The target is a Lin0512 family protein from Thermodesulfobium: MKKRLLIEMGMGVDQHGQSPTKAAIKAIKNAIQNVYITGLIEIFNVKNLSEIEIVAELALPHPAEVNIEEVKKAFPIQGNIEVIVKEGGMSIRALKIEELKDISNEIIICCAAVSVFVNVN

The starting binder is a nanobody, numbered sequentially along its chain: EVQLVESGGGQVETGGSLRLSCQASGSLDSIFFIAWFRQRPGKEREFVATIIIKNGRTTYGSSVKGRFTISRDNAKSTVYLQMNSLKPEDTAVYYCYAWGEDANSWGQGTQVTVSS

A model of the two together, with the target as the first chain:
């Protein structure tokens, strides 16, 4: 039986590279850094990391472009990590010197919800 | 990528003390936490201690609480593990780990051996 130990919320922005993967990684790191130091400490205190499951849900523009394996590598633990990507977040056009219609000036905002579950006996 | 170098391992008698150092290749400001882990013979790597760089908050594994102290020196980009009242079961390879905005790195490990 899995029990939710914590849920973390985060947001990440990619301004110049138009990289959904970078925005996703920043969102995950923001979720982990800002609120849940106690949760991270508890995760590291668990004797058997295989008892931990992480579900990261990411909402952002261009979800199909996200490199799932790169996102998984950004976590500070080796547990079972599931990354779910979906359409969402925000795509914002940056101001340009001249009128442009391309996506090279796109700013991507990713929203993340990171849930940590533990198995209970 | 941040690189980490552990030092200070060695052989010590039961009841003795050692101080481990973990030096980062750059400022600690980009690191969220540094942690010490250890791998005892025949065992999987286990958590020892962690420090949150920004606020100095520390947490310890139950088997070392009260005997080990983690601390930091930001000017030297170094985190320390002071190990007191050492026991034979503390014999392990000790690793430091840094995680943060620009960090997701393990050190090479340093051997600690506690003789009876």
């Amino acid at each position: 039986m899995k029990k939710r130990l914590l849920i973390e919320m985060g947001m990440g922005v990619d301004q110049h590279g138009q990289s959904p993967t970078k925005a996703a990684i920043k969102a995950i790191k923001n979720a982990i850094q800002n609120v849940y130091i106690t949760g991270l400490i508890e995760i590291f205190n668990v004797k058997n990391l295989s008892e931990i499951e992480i579900v990261a849900e990411l909402a952002l523009p261009h979800p199909a472009e996200v490199n799932i394996e790169e996102v998984k590598k950004a976590f500070p633990i080796q547990g079972n990590i599931e990354v779910i990507v979906k359409e969402g977040g925000m795509s914002i056009r940056a101001l340009k010197i001249e009128e442009l219609k391309d996506i090279s000036n796109e700013i991507i905002i990713c929203c993340a919800a990171v849930s940590v579950f533990v198995n209970v006996n | 990528e941040v690189q980490l170098v552990e030092s200070g391992g060695g052989q010590v008698e039961t009841g003795g003390s050692l101080r481990l150092s973990c030096q980062a290749s750059g400022s600690l400001d980009s690191i969220f936490f540094i942690a010490w882990f250890r791998q005892r013979p025949g065992k999987e790597r286990e958590f020892v201690a962690t420090i949150i760089i920004k606020n100095g908050r520390t947490t310890y594994g139950s088997s070392v609480k009260g005997r080990f102290t983690i601390s930091r020196d930001n000017a030297k980009s170094t985190v320390y593990l002071q190990m007191n009242s050492l026991k034979p079961e503390d014999t392990a390879v000790y690793y430091c780990y840094a995680w943060g905005e620009d960090a997701n790195s393990w050190g090479q490990g340093t051997q600690v051996t506690v003789s009876s």

The site includes helical target residues such as Lys29, Ile32, Gln33 and Ile37, and loop residues such as Asn45 and Pro76. The nanobody meets it with all three CDR loops and part of its framework. Every structure and outcome here is a computed prediction, untested by experiment. Each design is compared with the template, the best so far, and its changes carry forward only if it does better.

Q: The binder's Trp99, in CDR3, lies against the target's Lys29, Ile32, Gln33 and Pro76 and hydrogen-bonds to the Ala74 backbone. Could W99Q boost predicted affinity?

A: No, it is predicted to reduce binding greatly, and the model cannot place the nanobody reliably. Glutamine can donate a hydrogen bond, but it probably cannot replace the broad, nonpolar face of the indole ring.

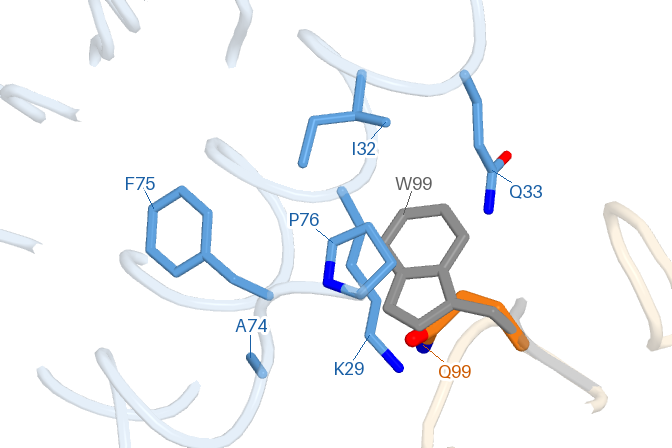
W99Q, laid onto the template's pose near Lys29, Ile32, Gln33 and Pro76, with the old side chain gray, the new one orange and target residues blue. The close-ups each come from a single predicted structure, whose polar contacts are dashed; a bond that most other predictions lack is treated as absent in the text.

Q: Ile52 in CDR2 touches the target's Ile37, and the Gly100 backbone in CDR3 hydrogen-bonds to the target's Lys29. Is I52L with G100R predicted to be better, worse or tied?

A: Much worse, with no dependable binding geometry. Arginine brings bulk and positive charge near a lysine, while leucine reshapes a nonpolar contact. Either could be responsible.

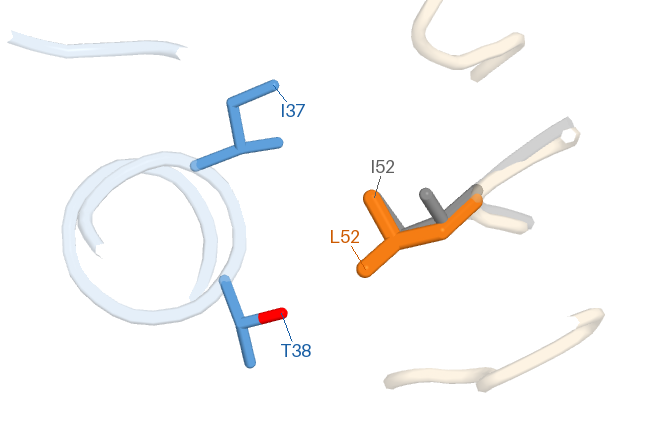
I52L beside the target's Ile37 and Thr38.

Q: W99F puts another aromatic ring where Trp99 meets the target's Lys29, Ile32, Gln33, Ala74 and Pro76. Is it expected to bind less well than the template?

A: Yes, less well, and its placement is uncertain. The setback is smaller than with glutamine, suggesting that a ring helps, but phenylalanine lacks both tryptophan's reach and its hydrogen-bonding NH.

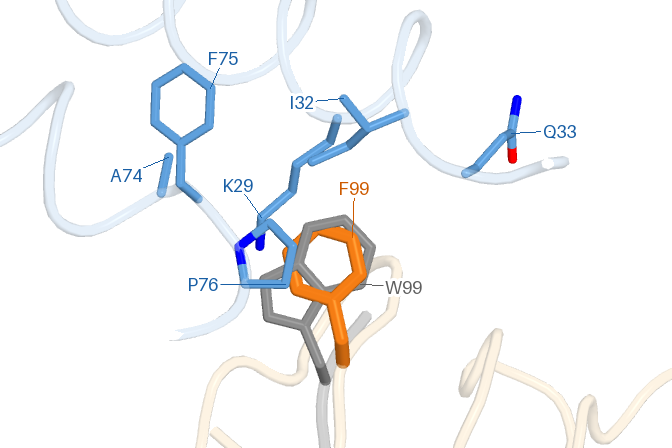
W99F among the target's Lys29, Ile32, Gln33, Ala74 and Pro76.

Q: I52L with W99L alters the contact with the target's Ile37 and the ring lying between its Ile32 and Pro76. Which way does predicted binding move?

A: Sharply downward, and no trustworthy pose emerges. The effects cannot be separated, though the result fits a need for a large, flat side chain at position 99.

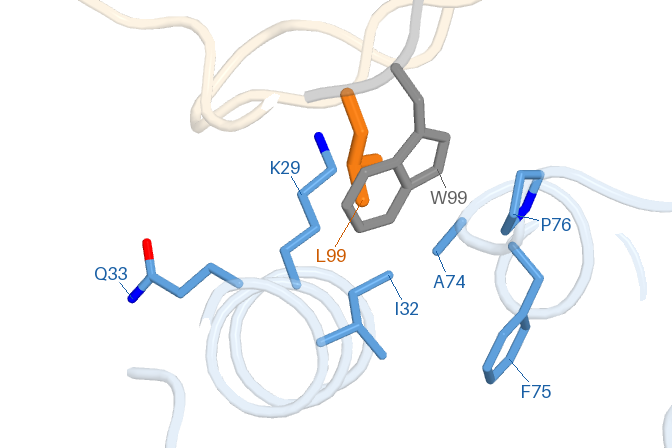
W99L near the target's Lys29, Ile32, Gln33 and Pro76.

Q: Asn55 in CDR2 has no lasting contact with the target, while Tyr97 in CDR3 rests on the target's Pro76. Could N55D with Y97A strengthen modelled binding?

A: No, it is expected to weaken it severely, leaving the pose unresolved. Aromatic rings stack well on proline, so losing tyrosine is a plausible cause, although the added charge may also matter.

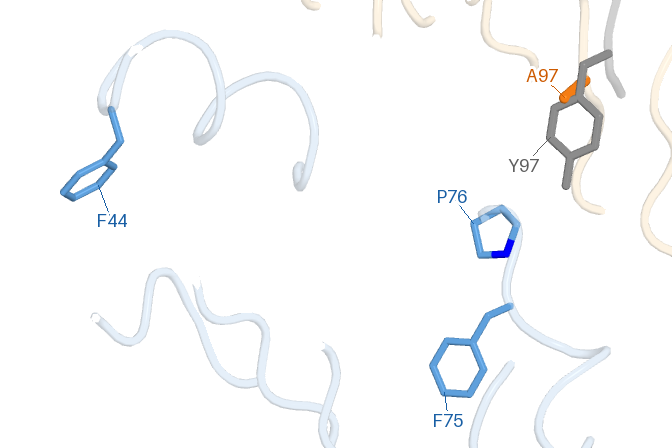
Y97A near the target's Phe44, Phe75 and Pro76.

Q: Phe32 in CDR1 leans on the target's Gln33 and Ile37. How would you tag the prediction for F32L: better, worse or tie?

A: Worse. Leucine reaches the same residues, so the contacts alone do not explain the drop. A flat ring may cover this helix surface more fully.

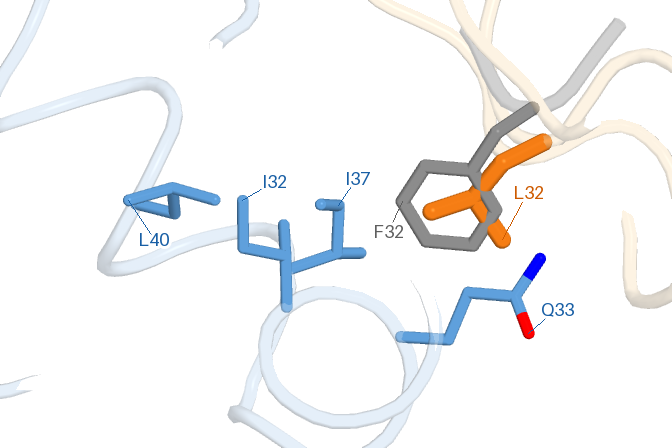
F32L beside the target's Gln33 and Ile37.

Q: Y97K with G100A changes the ring on the target's Pro76 and the glycine whose backbone bonds to its Lys29. Is modelled binding poorer than the template's?

A: Yes, far poorer, with no convincing placement. Lysine gives up the ring, and alanine restricts the backbone shapes that glycine allows. Either or both may matter.

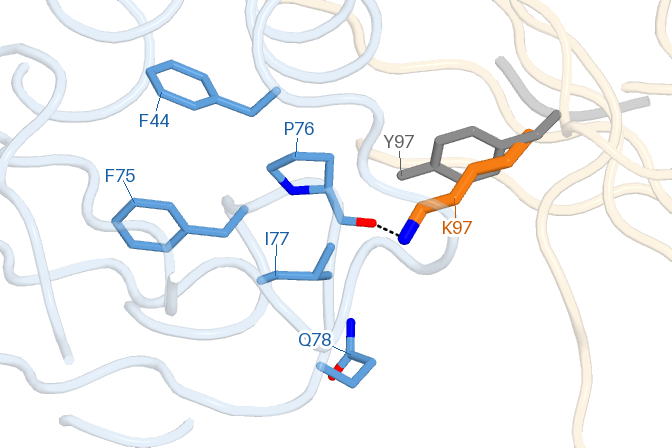
Y97K near the target's Phe44, Phe75, Pro76 and Gln78.

Q: Thr59 in CDR2 makes no persistent contact with the target. In which direction, if any, does T59S shift predicted binding?

A: Upward, and this design becomes the template. Ser59 settles against the target's Thr38 and hydrogen-bonds to its backbone, while the binder's Ile52 leaves the target's Ile37. Shedding a methyl group may let the hydroxyl approach the helix in this setting.

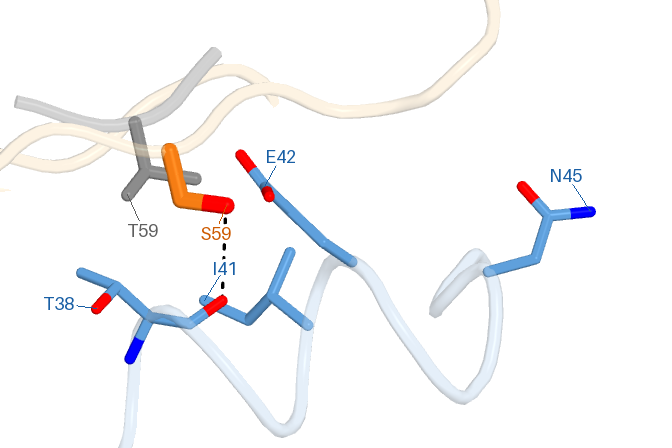
T59S near the target's Thr38, Ile41, Glu42 and Asn45.

Q: In CDR2, Thr50 grazes the target's Thr38 and Ile41, and Arg57 brushes its Tyr36 and Thr38. Could T50I with R57N raise computed affinity?

A: Yes, it is predicted to boost binding, and both changes join the template. The contacts stay light, with Ile50 now also skimming the target's Ile37, so they explain little. Isoleucine may suit these nonpolar neighbors, or the shorter, neutral asparagine may fit more easily.

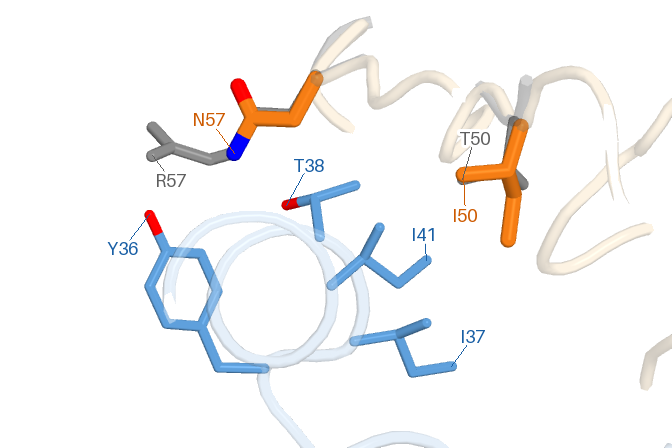
T50I and R57N near the target's Tyr36, Ile37, Thr38 and Ile41.

Q: In this template, Ser59 touches the target's Thr38 and Ile41 and hydrogen-bonds to its Glu42. Is the reversal S59T predicted to be better, worse or tied?

A: Tied, so serine stays. Threonine keeps the contacts with Thr38 and Ile41 but lacks the hydrogen bond, which therefore seems dispensable. Serine's earlier advantage apparently depends on its surroundings.

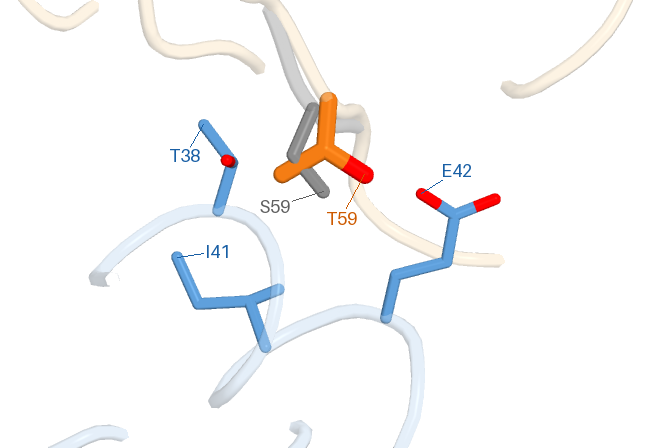
S59T beside the target's Thr38, Ile41 and Glu42.

Q: Thr58 in CDR2 lightly touches the target's Thr38 and Glu42, and the Glu101 backbone in CDR3 hydrogen-bonds to its Lys29. Is T58Y with E101D expected to bind worse than the template?

A: No, it is predicted to bind better, and both changes carry forward. Asp101 keeps the backbone bond and adds a hydrogen bond to the target's Gln33, which the binder's Trp99 also contacts again. Tyr58 only grazes Thr38. The shorter acid may be better placed to meet Gln33, but neither change is tried alone.

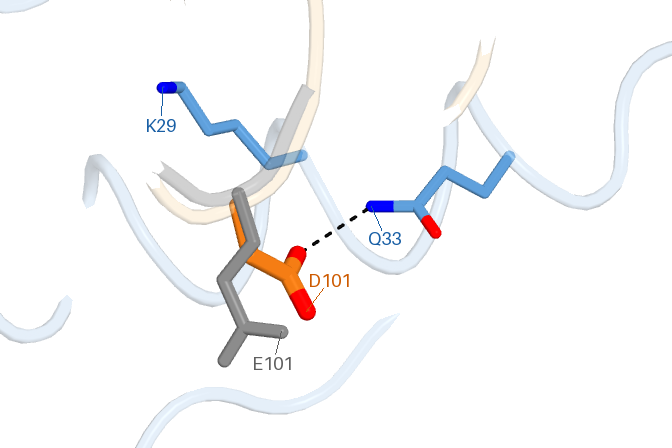
E101D beside the target's Lys29 and Gln33.

Q: Phe32 now rests on the target's Gln33, and Ala103 in CDR3 just reaches its Lys29. Where does F32S with A103Y take predicted binding?

A: Steeply downward. Ser32 has no stable contact, while Tyr103 forms a backbone hydrogen bond to Lys29. The lost ring is a likely cause, given the earlier leucine result, though the bulky tyrosine could contribute.

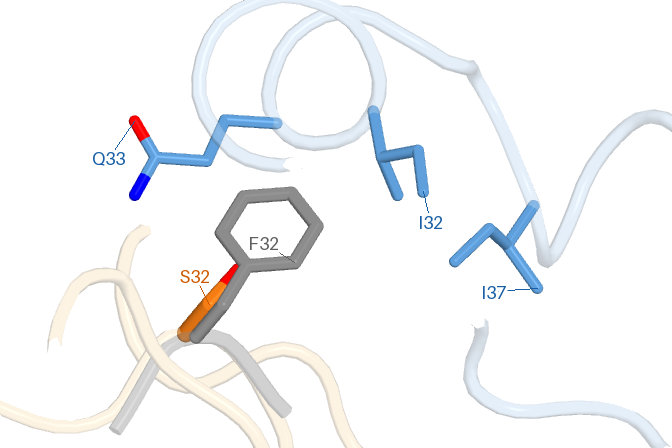
F32S near the target's Ile32, Gln33 and Ile37.

Q: F32E replaces the ring on the target's Gln33 with an acid. Could that improve predicted binding?

A: No, modelled binding falls greatly. Glu32 still touches Gln33, but the nanobody shifts. Its Phe33 leaves the target's Ile37 for Leu40 and Phe44, its Phe37 also meets Phe44, and its Ile52 and Ser59 lose the target's Thr38. The ring at position 32 probably helps set the position of the whole binder.

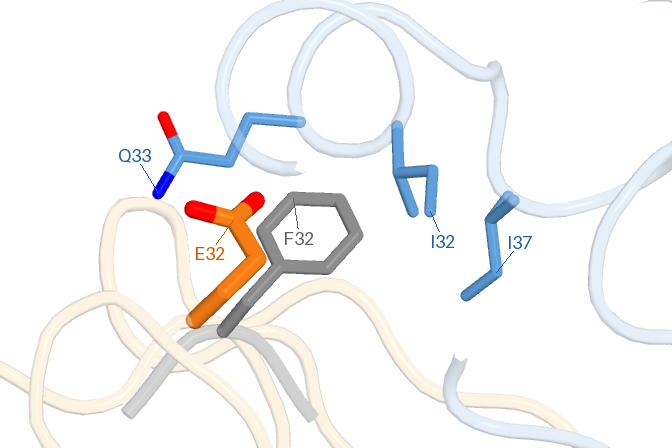
F32E near the target's Ile32, Gln33 and Ile37.

Q: Y97N changes only the tyrosine lying on the target's Pro76. Is the prediction better, worse or a tie?

A: Worse. Asn97 holds no regular contact, although the binder's Trp99 picks up the target's Phe75. Asparagine is probably too short and polar to cover the proline, which supports a role for the ring in the earlier paired changes.

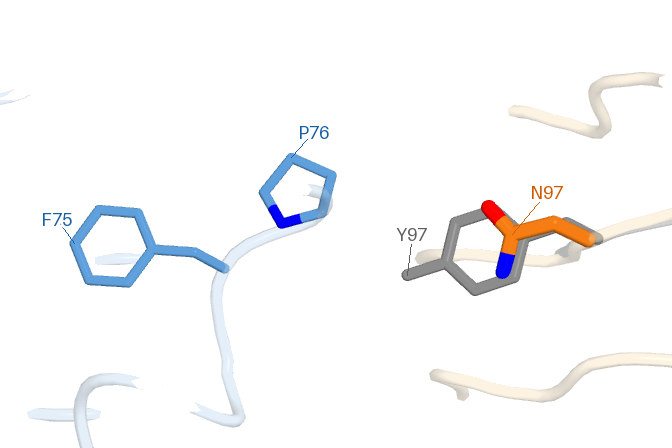
Y97N near the target's Phe75 and Pro76.

Q: G100D adds an acidic side chain where the binder's backbone hydrogen-bonds to the target's Lys29. Is predicted binding weaker than the template's?

A: Yes, much weaker. The backbone bond survives, so the contacts give no explanation. Designs with arginine or alanine here also fare badly, albeit with other changes, suggesting that the loop needs glycine's conformational freedom.

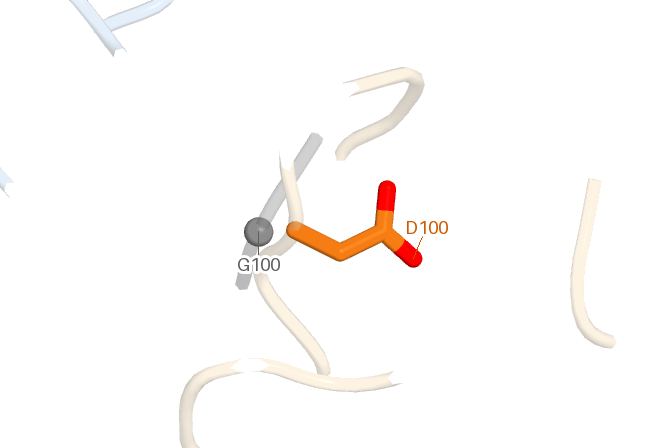
G100D, with no target residue close enough to be drawn.

Q: Ile50 skims the target's Ile37, Thr38 and Ile41, and Asn57 now sits against its Thr38. Which way does I50A with N57K move modelled binding?

A: Far downward. Ala50 only brushes Ile41, and Lys57 hydrogen-bonds to Thr38. The binder's Phe47 and Ile52 gain contacts with the target's Asn45 and Ile37, respectively, but its framework Lys65 loses a salt bridge to the target's Glu42. Reduced nonpolar bulk at 50 or a long, positive side chain at 57 may unsettle this region.

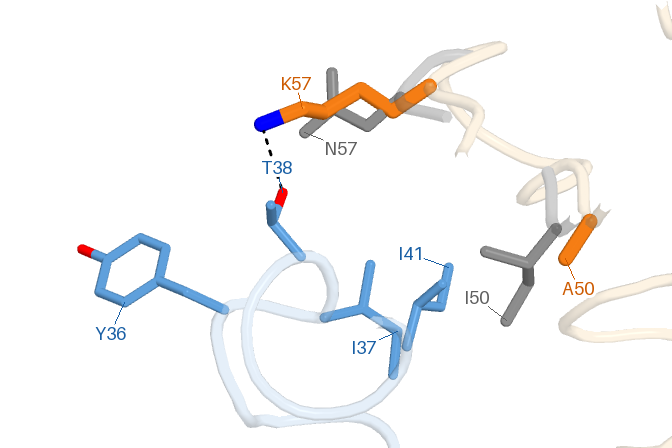
I50A and N57K near the target's Tyr36, Ile37, Thr38 and Ile41.

Q: Phe33 in CDR1 contacts the target's Ile37 and Pro76, and Asn104 in CDR3 hydrogen-bonds to its Lys73 backbone. Could F33Y with N104S tighten computed binding?

A: No, it is expected to weaken binding considerably, and the model finds no reliable arrangement. Tyrosine may push a hydroxyl into a nonpolar spot, and serine may be too short to reach the backbone. Their shares of the loss are unknown.

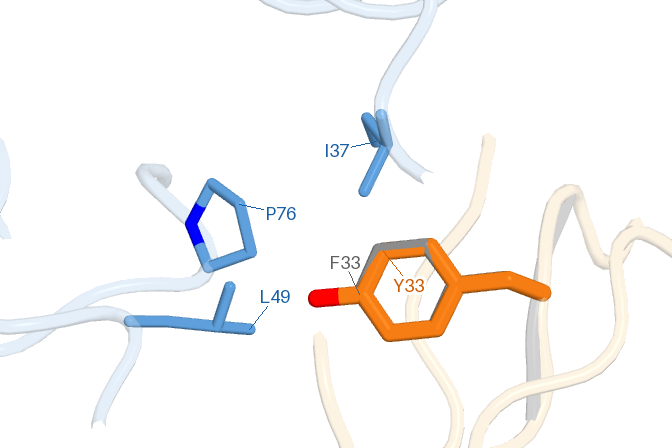
F33Y, laid onto the template's pose near the target's Ile37, Leu49 and Pro76.

Q: Ser59 nestles against the target's Thr38, Ile41 and Glu42, hydrogen-bonding to the last. Is S59H predicted to be better, worse or tied?

A: Worse. His59 touches Thr38 and Glu42 but loses Ile41 and the hydrogen bond. The binder's Lys65 loses its salt bridge, while its Phe32 regains the target's Ile37. Since threonine ties without that hydrogen bond, histidine's bulk is the likelier problem.

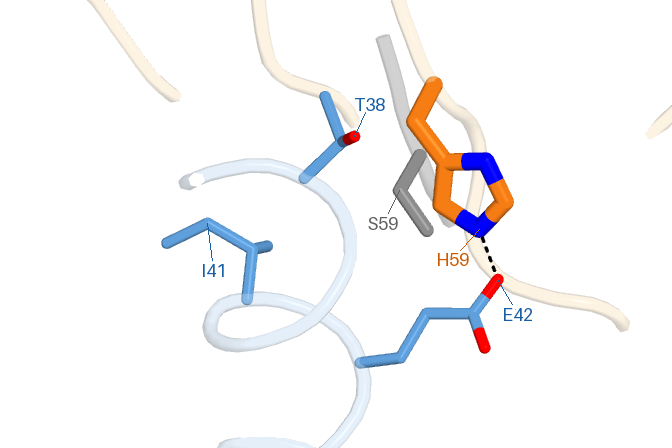
S59H beside the target's Thr38, Ile41 and Glu42.

Q: F32G removes the side chain that covers the target's Gln33. Is it expected to bind worse than the template?

A: Yes, far worse. Gly32 scarcely reaches Gln33, and the pose slips much as with glutamate. The binder's Phe33, Phe37 and Phe47 move onto the target's Phe44, Phe33 lets go of the target's Ile37, and Ile52 and Ser59 leave its Thr38. The similar shift suggests that the missing ring matters more than what replaces it.

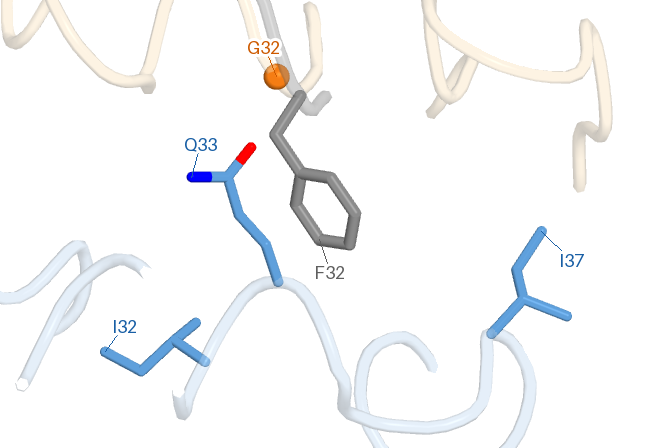
F32G near the target's Ile32, Gln33 and Ile37.

The best design carries T50I, R57N, T58Y, T59S and E101D. It has a confidently modelled interface and is predicted to bind far better than the starting nanobody.

Its sequence is: EVQLVESGGGQVETGGSLRLSCQASGSLDSIFFIAWFRQRPGKEREFVAIIIIKNGNYSYGSSVKGRFTISRDNAKSTVYLQMNSLKPEDTAVYYCYAWGDDANSWGQGTQVTVSS

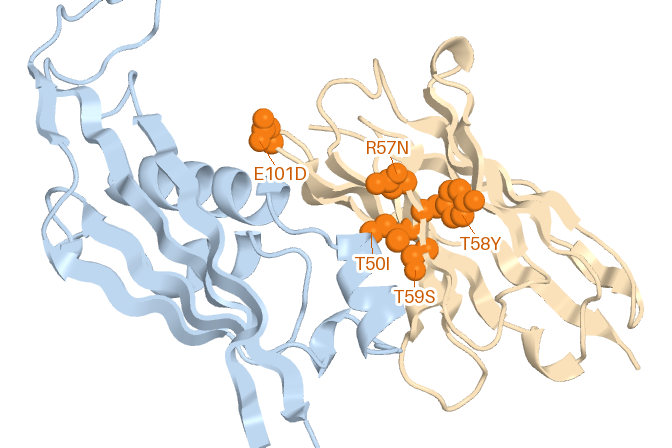
The whole final complex, with the target pale blue, the binder pale orange and the side chains that differ from the start as orange spheres.

For this target, the predictions favor an aromatic core on the binder. Trp99 spans the target's Lys29, Ile32, Gln33 and Pro76 and bonds to the Ala74 backbone, Tyr97 covers Pro76, and Phe32 lies on Gln33. They also favor glycine at binder position 100. The binder's Phe33 and Asn104 appear worth keeping, though they are only changed together.

Around that core, the models prefer a small hydroxyl side chain at binder position 59, facing the target's Thr38, Ile41 and Glu42, and the better template retains the salt bridge from its Lys65 to Glu42. Nonpolar Ile50 with neutral Asn57, and Tyr58 with the short acid Asp101, are favored as pairs. The predictions argue against shrinking the rings at 32, 97 and 99 or swapping them for polar groups, adding a side chain at 100, crowding 59, or combining a small residue at 50 with a long, positive one at 57.